# Mutating a minibinder against a DUF86 domain-containing protein

The target is a DUF86 domain-containing protein from Sphingobacteriaceae.

Target sequence: MRNDTLNDKTRLLHILEAISEIESYIITVDHSTFLDSSLVRNATLMQIQVIGEAVSHLSESLKSQSPEAEWRQIRSTRNIIAHQYFGIDFEIVWDIASVKLPIFKNQVQHILATSFNEPF

Starting binder: DDDDDDRRSARYRRLYNRLKRLLDRNKDGDDGPRAAFARRILKRFLRYFETYDDDDFDDDDLDDLFQLLKALISFFDN

A model of the two together, with the target as the first chain:
């Protein structure tokens, strides 16, 4: 980010906003409906990219102090989702959105509460 | 270099303008919760363009945004 004064706390809050957006996109759809909706799956994909970018800019000090969080797995999601010959694997996008991000959300909320005195 | 930055910046502005025109054409509907959902997604990503610099978007990001734009256009065209 250019001339960005964002700090770890602000980046963590932006991560939670992006997860909330994804939750609002998928709250009423099942796996099959998600795959059939170009709008829902592409909006979800874009929010996952936002999350990965925010994680890549978090300080190594924060990541070292919170090793229980899945920083590397979240950071590498772009590489896992995109295949050179097959395009975007929306099955993986669904798994990230519906399974992995709820766990990561809890991890981020705990960090905010313990390291930055923010309530859940 | 400067030429790559100019091309990415032009692509960024083109995507922004297309998303904004799409919102302008579809902002006044009382057309139910599906259209409201699509407008919310549009507004969210337009807010992204307004919050971040065009230098923050690499070509992969712009590719993904272009697919999102196509999905939004298809949705409003029915």
């Amino acid at each position: 980010m250019r001339n960005d004064t964002l700090n770890d706390k602000t980046r963590l809050l932006h991560i939670l906003e992006a997860i909330s957006e994804i939750e609002s996109y998928i709250i009423t759809v099942d796996h099959s409906t998600f795959l059939d909706s170009s709008l829902v799956r592409n909006a979800t994909l874009m929010q996952i990219q936002v999350i990965g970018e925010a994680v890549s800019h978090l300080s190594e000090s924060l990541k070292s102090q919170s090793p229980e969080a899945e920083w590397r797995q979240i950071r590498s999601t772009r590489n896992i989702i995109a295949h050179q010959y097959f395009g975007i694997d929306f099955e993986i996008v669904w798994d990230i959105a519906s399974v992995k991000l709820p766990i990561f959300k809890n991890q981020v909320q705990h960090i905010l509460a313990t390291s930055f005195n923010e309530p859940f | 270099d400067d030429d790559d930055d100019d091309r990415r910046s032009a692509r960024y502005r083109r995507l922004y303008n297309r998303l904004k025109r799409l919102l302008d054409r579809n902002k006044d509907g009382d057309d139910g919760p599906r259209a409201a959902f699509a407008r919310r997604i549009l507004k969210r990503f337009l807010r992204y363009f307004e919050t971040y610099d065009d230098d923050d978007f690499d070509d992969d990001d712009l590719d993904d945004l272009f697919q999102l734009l196509k999905a939004l256009i298809s949705f409003f065209d029915n």

Nothing here is measured in a lab: all structures and outcomes are computed predictions.

## Trial 1: R44Y

Does R44Y make the binder less sticky toward the target?

Result: No, it is predicted to become far stickier.

In the binder's second helix, Arg44 forms a salt bridge with target Glu17 and rests against Glu21. Tyrosine lies against both and also reaches target Gln47, with a hydrogen bond. Its broad ring and polar tip probably suit this patch, while binder Arg47 takes over the salt bridge. This variant becomes the incumbent, the best design so far and the base for the next trial.

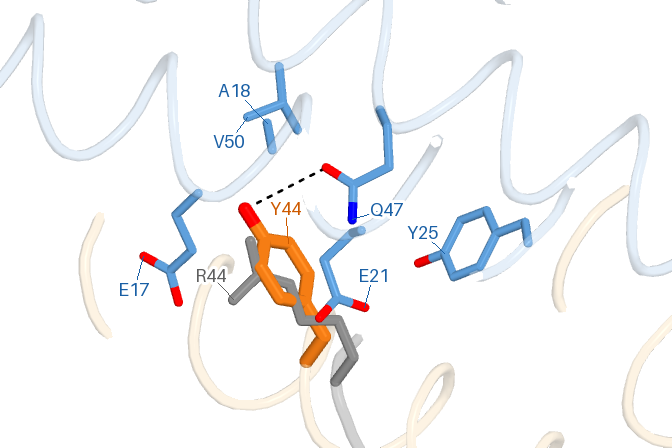
R44Y near target Glu17, Glu21 and Gln47, with the old side chain gray, the new one orange and target residues blue. Throughout, dashed lines are the polar contacts of just the one model drawn; only those that persist from model to model count as bonds in the text.

## Trial 2: L68A and F75Y

Is binding worse or better with L68A and F75Y?

Result: Far worse, in the prediction.

In the binder's third helix, Leu68 sits against target Asn42, Ala43 and Met46, and binder Phe75 meets target Leu39. The variant has no reliable placement. Shrinking one hydrophobic side chain or adding a hydroxyl to the other could be responsible, and both mutations are dropped.

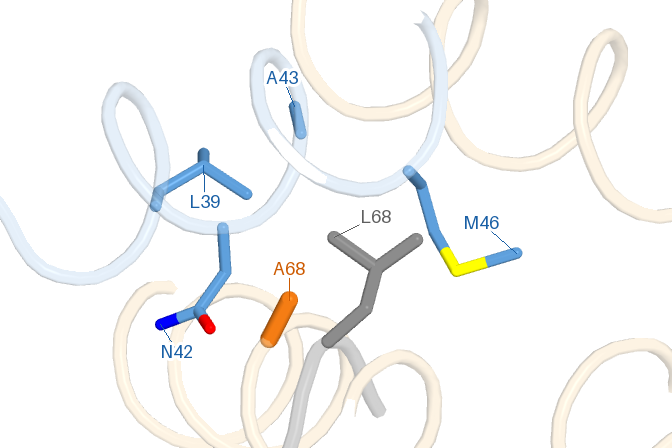
L68A, laid onto the incumbent's pose, near target Asn42, Ala43 and Met46.

## Trial 3: D64M

Would you keep D64M or drop it?

Result: Either way; predicted binding hardly shifts.

Binder Asp64, in the third helix, touches target Leu45. The longer methionine also reaches target Met46 and Gln49, but extra contact brings no clear benefit, so the incumbent stays.

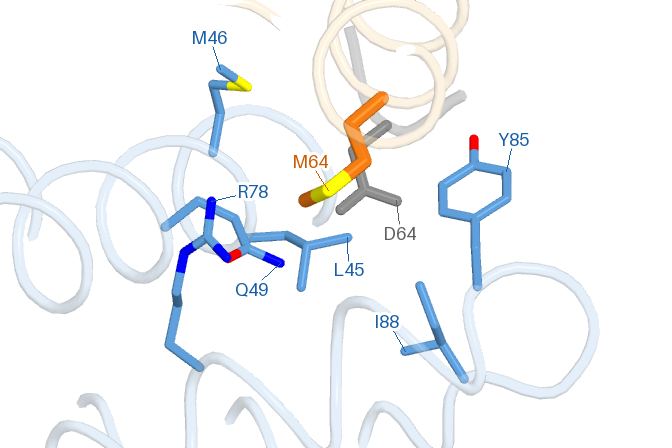
D64M beside target Leu45, Met46 and Gln49.

## Trial 4: F75M

What is F75M likely to do to binding?

Result: It is predicted to diminish it sharply.

With methionine replacing the ring that meets target Leu39, the binder cannot be placed with confidence. Methionine is also hydrophobic, so phenylalanine's flat, rigid shape seems to matter. The binder keeps Phe75.

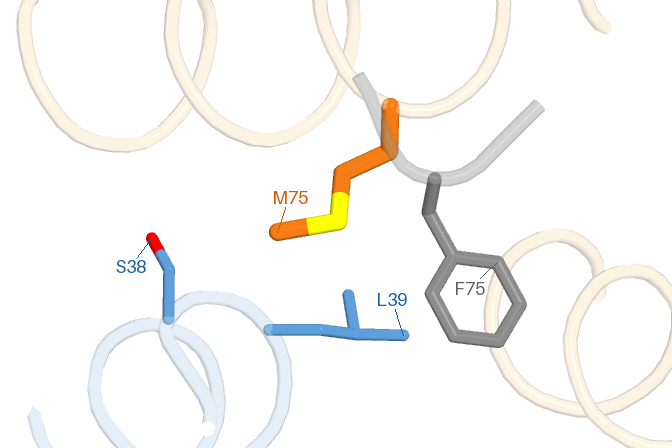
F75M beside target Ser38 and Leu39.

## Trial 5: R40E and F45A

With R40E and F45A, does the binder become less sticky?

Result: Yes, it is predicted to be much less sticky.

In the second helix, binder Arg40 hydrogen-bonds to target Ser24, and binder Phe45 leans on target Met46 and Gln47. Reversing the charge and removing the ring leaves no dependable model of the complex. The two effects cannot be separated here, and neither mutation is kept.

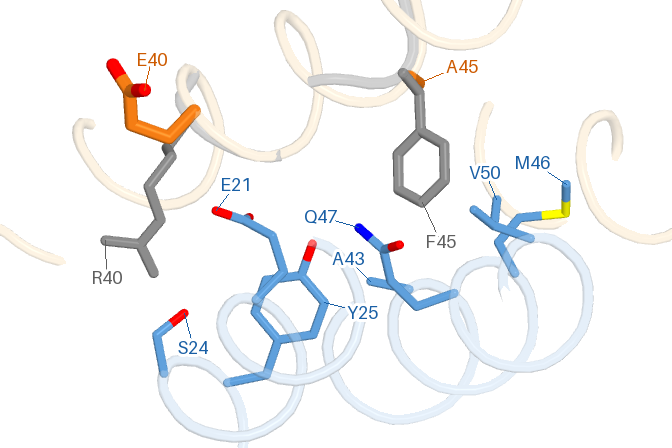
R40E and F45A, laid onto the incumbent's pose, near target Glu21, Ser24, Met46 and Gln47.

## Trial 6: F45I and D53T

Do F45I and D53T make binding worse or better?

Result: Much worse, as modelled.

Isoleucine keeps the phenylalanine's contact with target Met46 but loses Gln47, and binder Arg40 loses its hydrogen bond to target Ser24. Binder position 53, in a loop, has no steady target contact before or after. The branched isoleucine may fit this helix poorly, or the threonine may alter the loop. The incumbent stands.

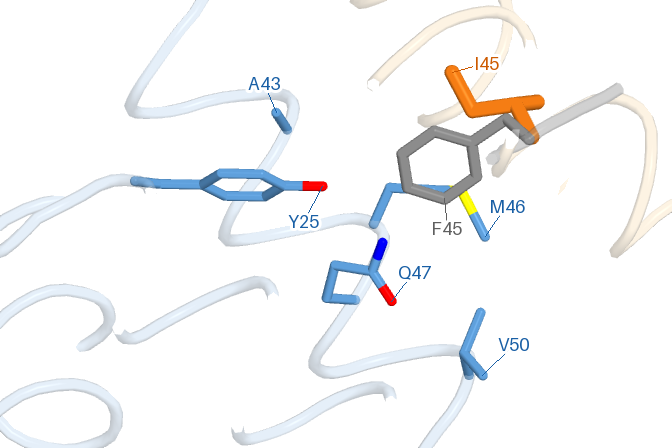
F45I beside target Met46 and Gln47.

## Trial 7: Y44Q and L72P

Would you keep or drop the variant with Y44Q and L72P?

Result: Drop it; predicted binding suffers badly.

Glutamine removes the ring lying against target Glu17, Glu21 and Gln47. Proline replaces a leucine touching target Leu39 and, lacking a backbone NH, may disrupt the binder's third helix. Either could explain why no convincing binding position emerges.

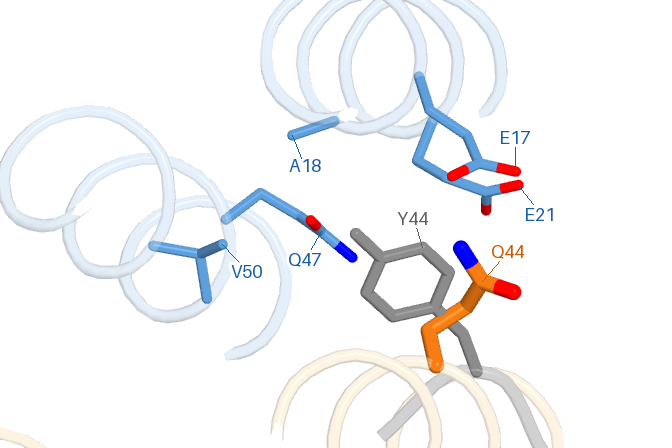
Y44Q near target Glu17, Glu21 and Gln47.

## Trial 8: F45W and L68I

What are F45W and L68I likely to do to binding?

Result: Diminish it greatly, by the prediction.

Binder Phe45 and Leu68 both press on target Met46. Their replacements remain hydrophobic, yet the variant has no reliable placement. Tryptophan's bulk or isoleucine's branching near the backbone may spoil the fit, and neither is carried forward.

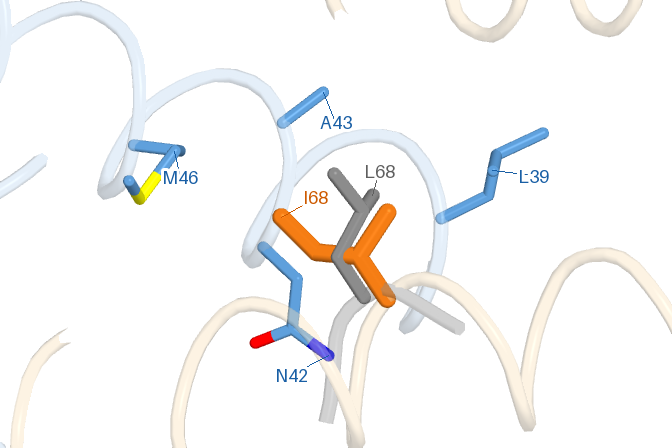
L68I near target Asn42, Ala43 and Met46.

## Trial 9: D56Y and Q67L

Do D56Y and Q67L leave the binder less sticky?

Result: No, it is predicted to be stickier.

Binder Asp56, in the loop, sits close to another negative charge, target Glu53. Tyrosine removes that pairing and settles against target Glu53 and His57. In the third helix, binder Gln67 grazes target Asn42, and leucine also brushes Leu45 and Ile88. Elsewhere, binder Phe49 gains target Met46, and binder Asp61 hydrogen-bonds to target Gln49.

Trading repulsion for packing is a plausible explanation, though neither mutation is tested alone. Both enter the incumbent.

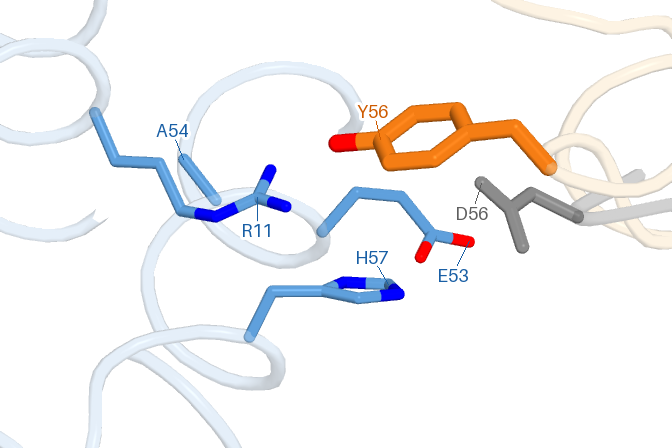
D56Y beside target Glu53 and His57.

## Trial 10: R47E and D64A

Is binding worse or better with R47E and D64A?

Result: Better, as computed.

Binder Arg47, in the second helix, has no steady target contact in this incumbent, and glutamate makes none either. At binder position 64, aspartate touches target Leu45, whereas alanine meets Met46. Binder Asp60 also gains target Ile81, and binder Asp61 forms a salt bridge with target Arg78 while losing its packing against Gln49.

A small, helix-favoring residue may suit this hydrophobic patch better than a charge does. Both mutations are carried forward.

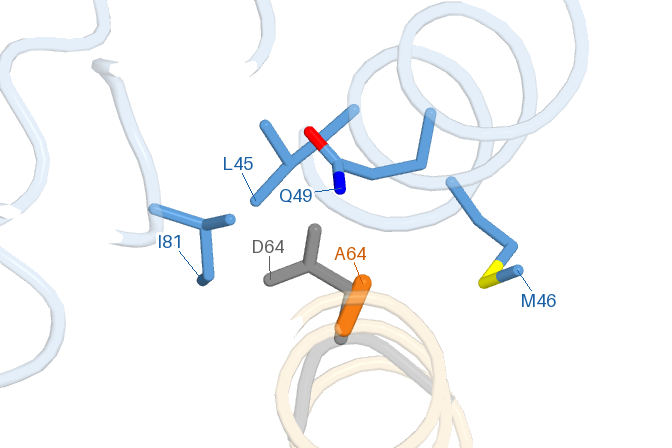
D64A near target Leu45 and Met46.

## Trial 11: F37L and D61L

Would you keep F37L and D61L or drop them?

Result: Either way; expected binding stays about level.

Binder Phe37, in the second helix, covers target Tyr25, Leu39 and Val40, while leucine reaches only Tyr25. Binder Leu61 gives up the salt bridge to target Arg78, but removes a like charge near Glu53 and touches Met46 and Gln49. Gains and losses may cancel. The incumbent is unchanged.

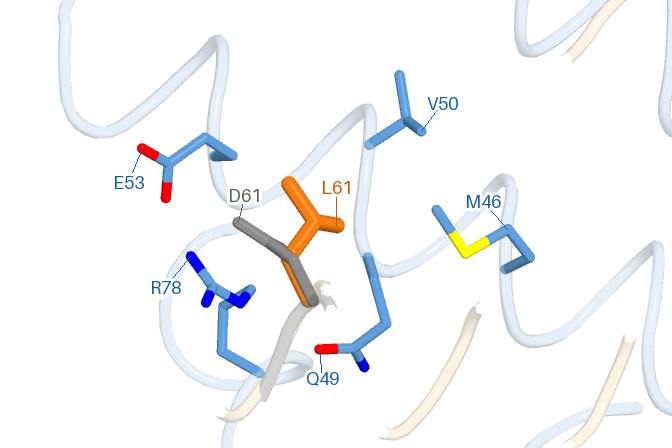
D61L among target Met46, Gln49, Glu53 and Arg78.

## Trial 12: E47R

What is E47R likely to do to binding?

Result: Next to nothing, the prediction says.

Neither residue holds a steady contact with the target. Since this reversal leaves binder Ala64 in place, it points to D64A as the source of the gain in trial 10. The incumbent retains Glu47.

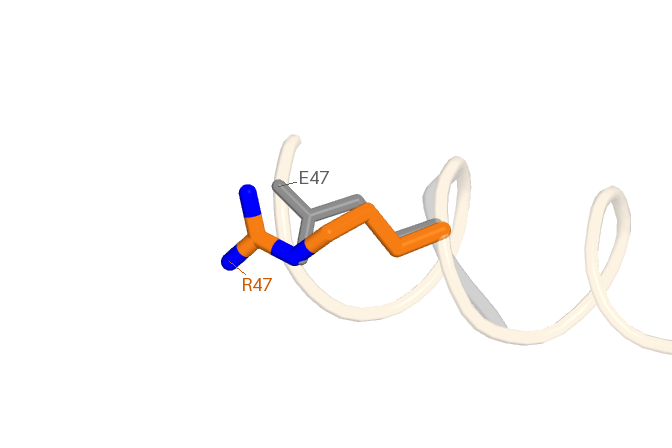
E47R, with no target residue close enough to be drawn.

## Trial 13: D58S and D60S

With D58S and D60S, is the binder less sticky?

Result: Yes, far less sticky, as modelled.

Binder Asp58, in the loop, forms a salt bridge with target Arg78, although it also lies near Glu53. Binder Asp60, early in the third helix, rests on target Ile81 and Ala82. With two serines the placement becomes uncertain, so there are no trustworthy new contacts to explain the loss. Both aspartates stay.

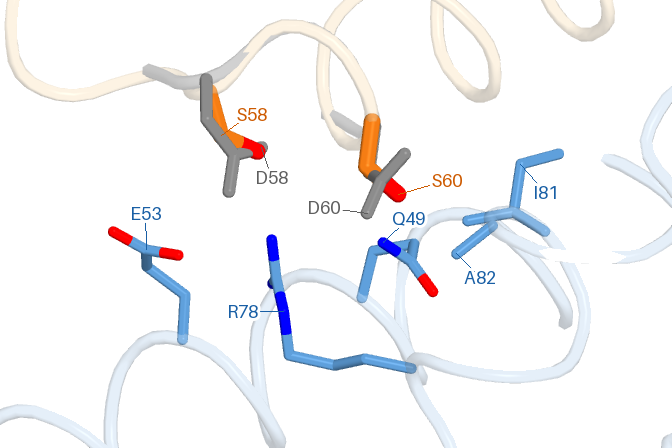
D58S and D60S, laid onto the incumbent's pose, near target Glu53, Arg78, Ile81 and Ala82.

## Trial 14: D60S and L68A

Do D60S and L68A make binding worse or better?

Result: Worse, according to the prediction.

Binder Ser60 trades contact with target Ile81 and Ala82 for a hydrogen bond to Gln49. Binder Ala68 still touches target Met46 but no longer reaches Asn42 or Ala43. The space left by the leucine is a plausible cause, though this pair alone cannot show it. The incumbent holds.

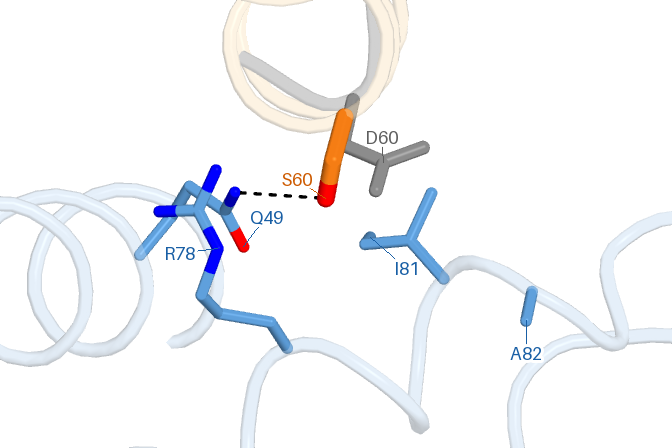
D60S near target Gln49, Ile81 and Ala82.

## Trial 15: D58S and D61L

Would you keep or drop D58S with D61L?

Result: Either way; computed binding barely moves.

Both salt bridges to target Arg78 go, but so do both negative charges near Glu53. Binder Ser58 now hydrogen-bonds to that glutamate, and binder Leu61 nestles against target Met46, Gln49, Val50 and Glu53. Some contact with target Leu39 and Ile81 is lost elsewhere. The exchange appears even, and the incumbent remains.

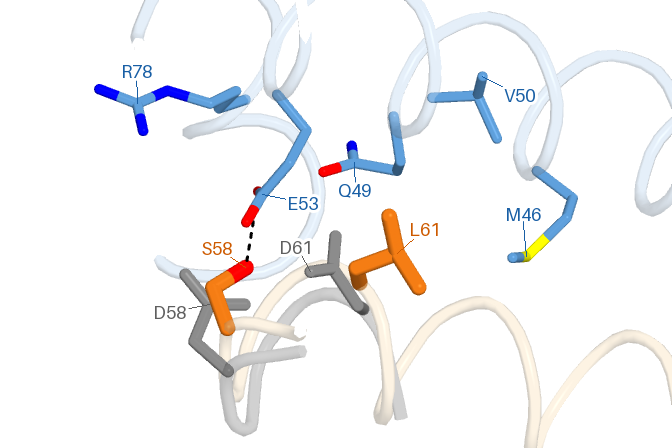
D58S and D61L near target Met46, Gln49, Glu53 and Arg78.

## Trial 16: D63G and L68H

What are D63G and L68H likely to do to binding?

Result: They are expected to diminish it greatly.

Glycine loses the aspartate's contact with target Ile81 and may loosen the binder's third helix. Histidine hydrogen-bonds to target Asn42 and touches Leu45 and Met46, but loses Ala43, and the whole binder shifts. A polar ring may be a poor substitute for leucine, though either mutation could be at fault. Both are dropped.

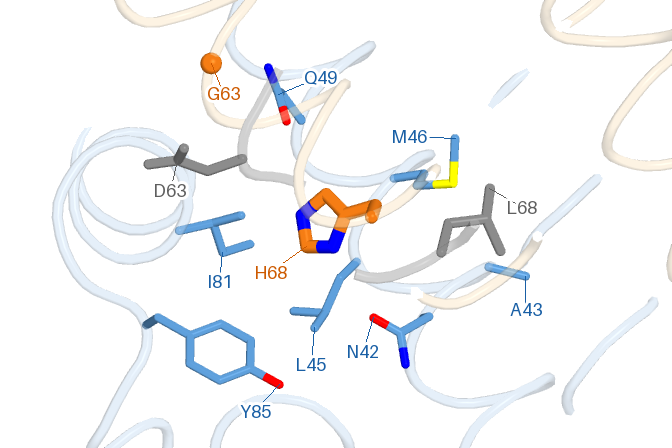
D63G and L68H near target Asn42, Ala43, Met46 and Ile81.

## Trial 17: F45A and D58S

Do F45A and D58S make the binder less sticky?

Result: No, it is predicted to be about equally sticky.

Binder Ala45 loses the ring's contacts with target Met46 and Gln47, and binder Ser58 gives up the salt bridge, only grazing target Glu53 and Arg78. Binder Tyr44 and Leu65 pick up target Met46 as binder Phe49 and Ala64 release it. This repacking may compensate, so the ring seems dispensable in this setting. The incumbent stays.

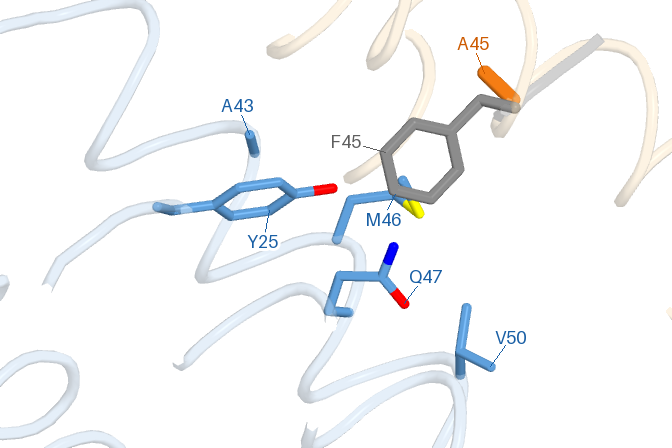
F45A beside target Met46 and Gln47.

## Trial 18: D60S

Is binding worse or better with D60S alone?

Result: Neither; predicted binding is essentially unchanged.

Serine swaps contact with target Ile81 and Ala82 for hydrogen bonds to Gln49, and is not adopted. Its neutrality points to L68A as the likely problem in trial 14. D58S is also tolerated in other pairings, so the loss in trial 13 may come from combining the two serines.

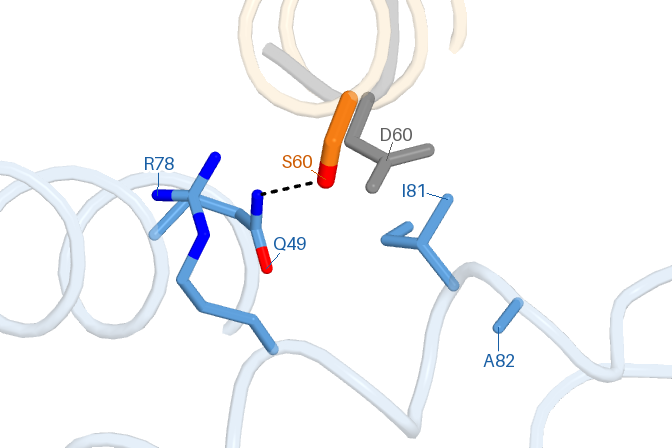
D60S beside target Gln49, Arg78, Ile81 and Ala82.

## The overall best design

The best design comes from trial 10 and carries R44Y, R47E, D56Y, D64A and Q67L. It is predicted to bind far better than the starting binder, with a confidently modelled interface.

Final sequence: DDDDDDRRSARYRRLYNRLKRLLDRNKDGDDGPRAAFARRILKYFLEYFETYDDDYFDDDDLDALFLLLKALISFFDN

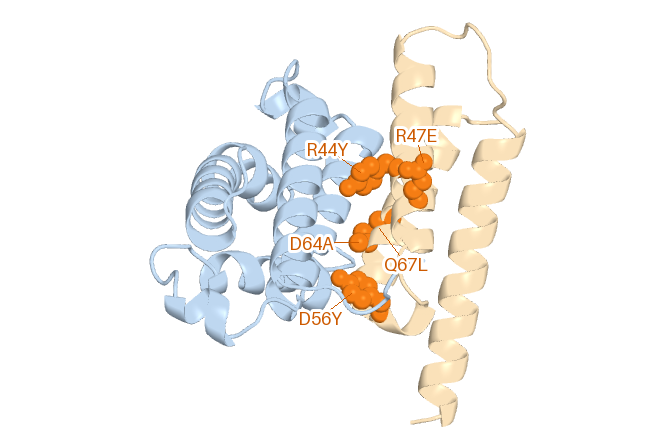
The final complex, with the target pale blue, the binder pale orange and side chains that differ from the start as orange spheres.

## What this target wants from a binder

The predictions favor a well-fitted hydrophobic face over target Tyr25, Leu39, Ala43 and Met46. Binder Phe37, Ile41, Leu72 and Phe75 surround target Leu39, while binder Phe45, Phe49, Ala64 and Leu68 gather around target Met46. The clearest preferences on this face are phenylalanine at 75, leucine at 68 and alanine over aspartate at 64.

Against the target's polar patches, they favor tyrosine at binder position 44 and, together with Leu67, at 56. Near target Glu53 and Arg78, salt bridges can be traded for hydrogen bonds and packing at little predicted cost. Binder position 47 accepts either charge.

The predictions argue against shrinking binder Leu68, swapping Phe75 for methionine, or placing serine at both 58 and 60. Proline and glycine in the third helix look risky, though each appears only alongside another mutation. Replacing binder Phe45 also calls for caution, since its predicted cost seems to depend on the rest of the design.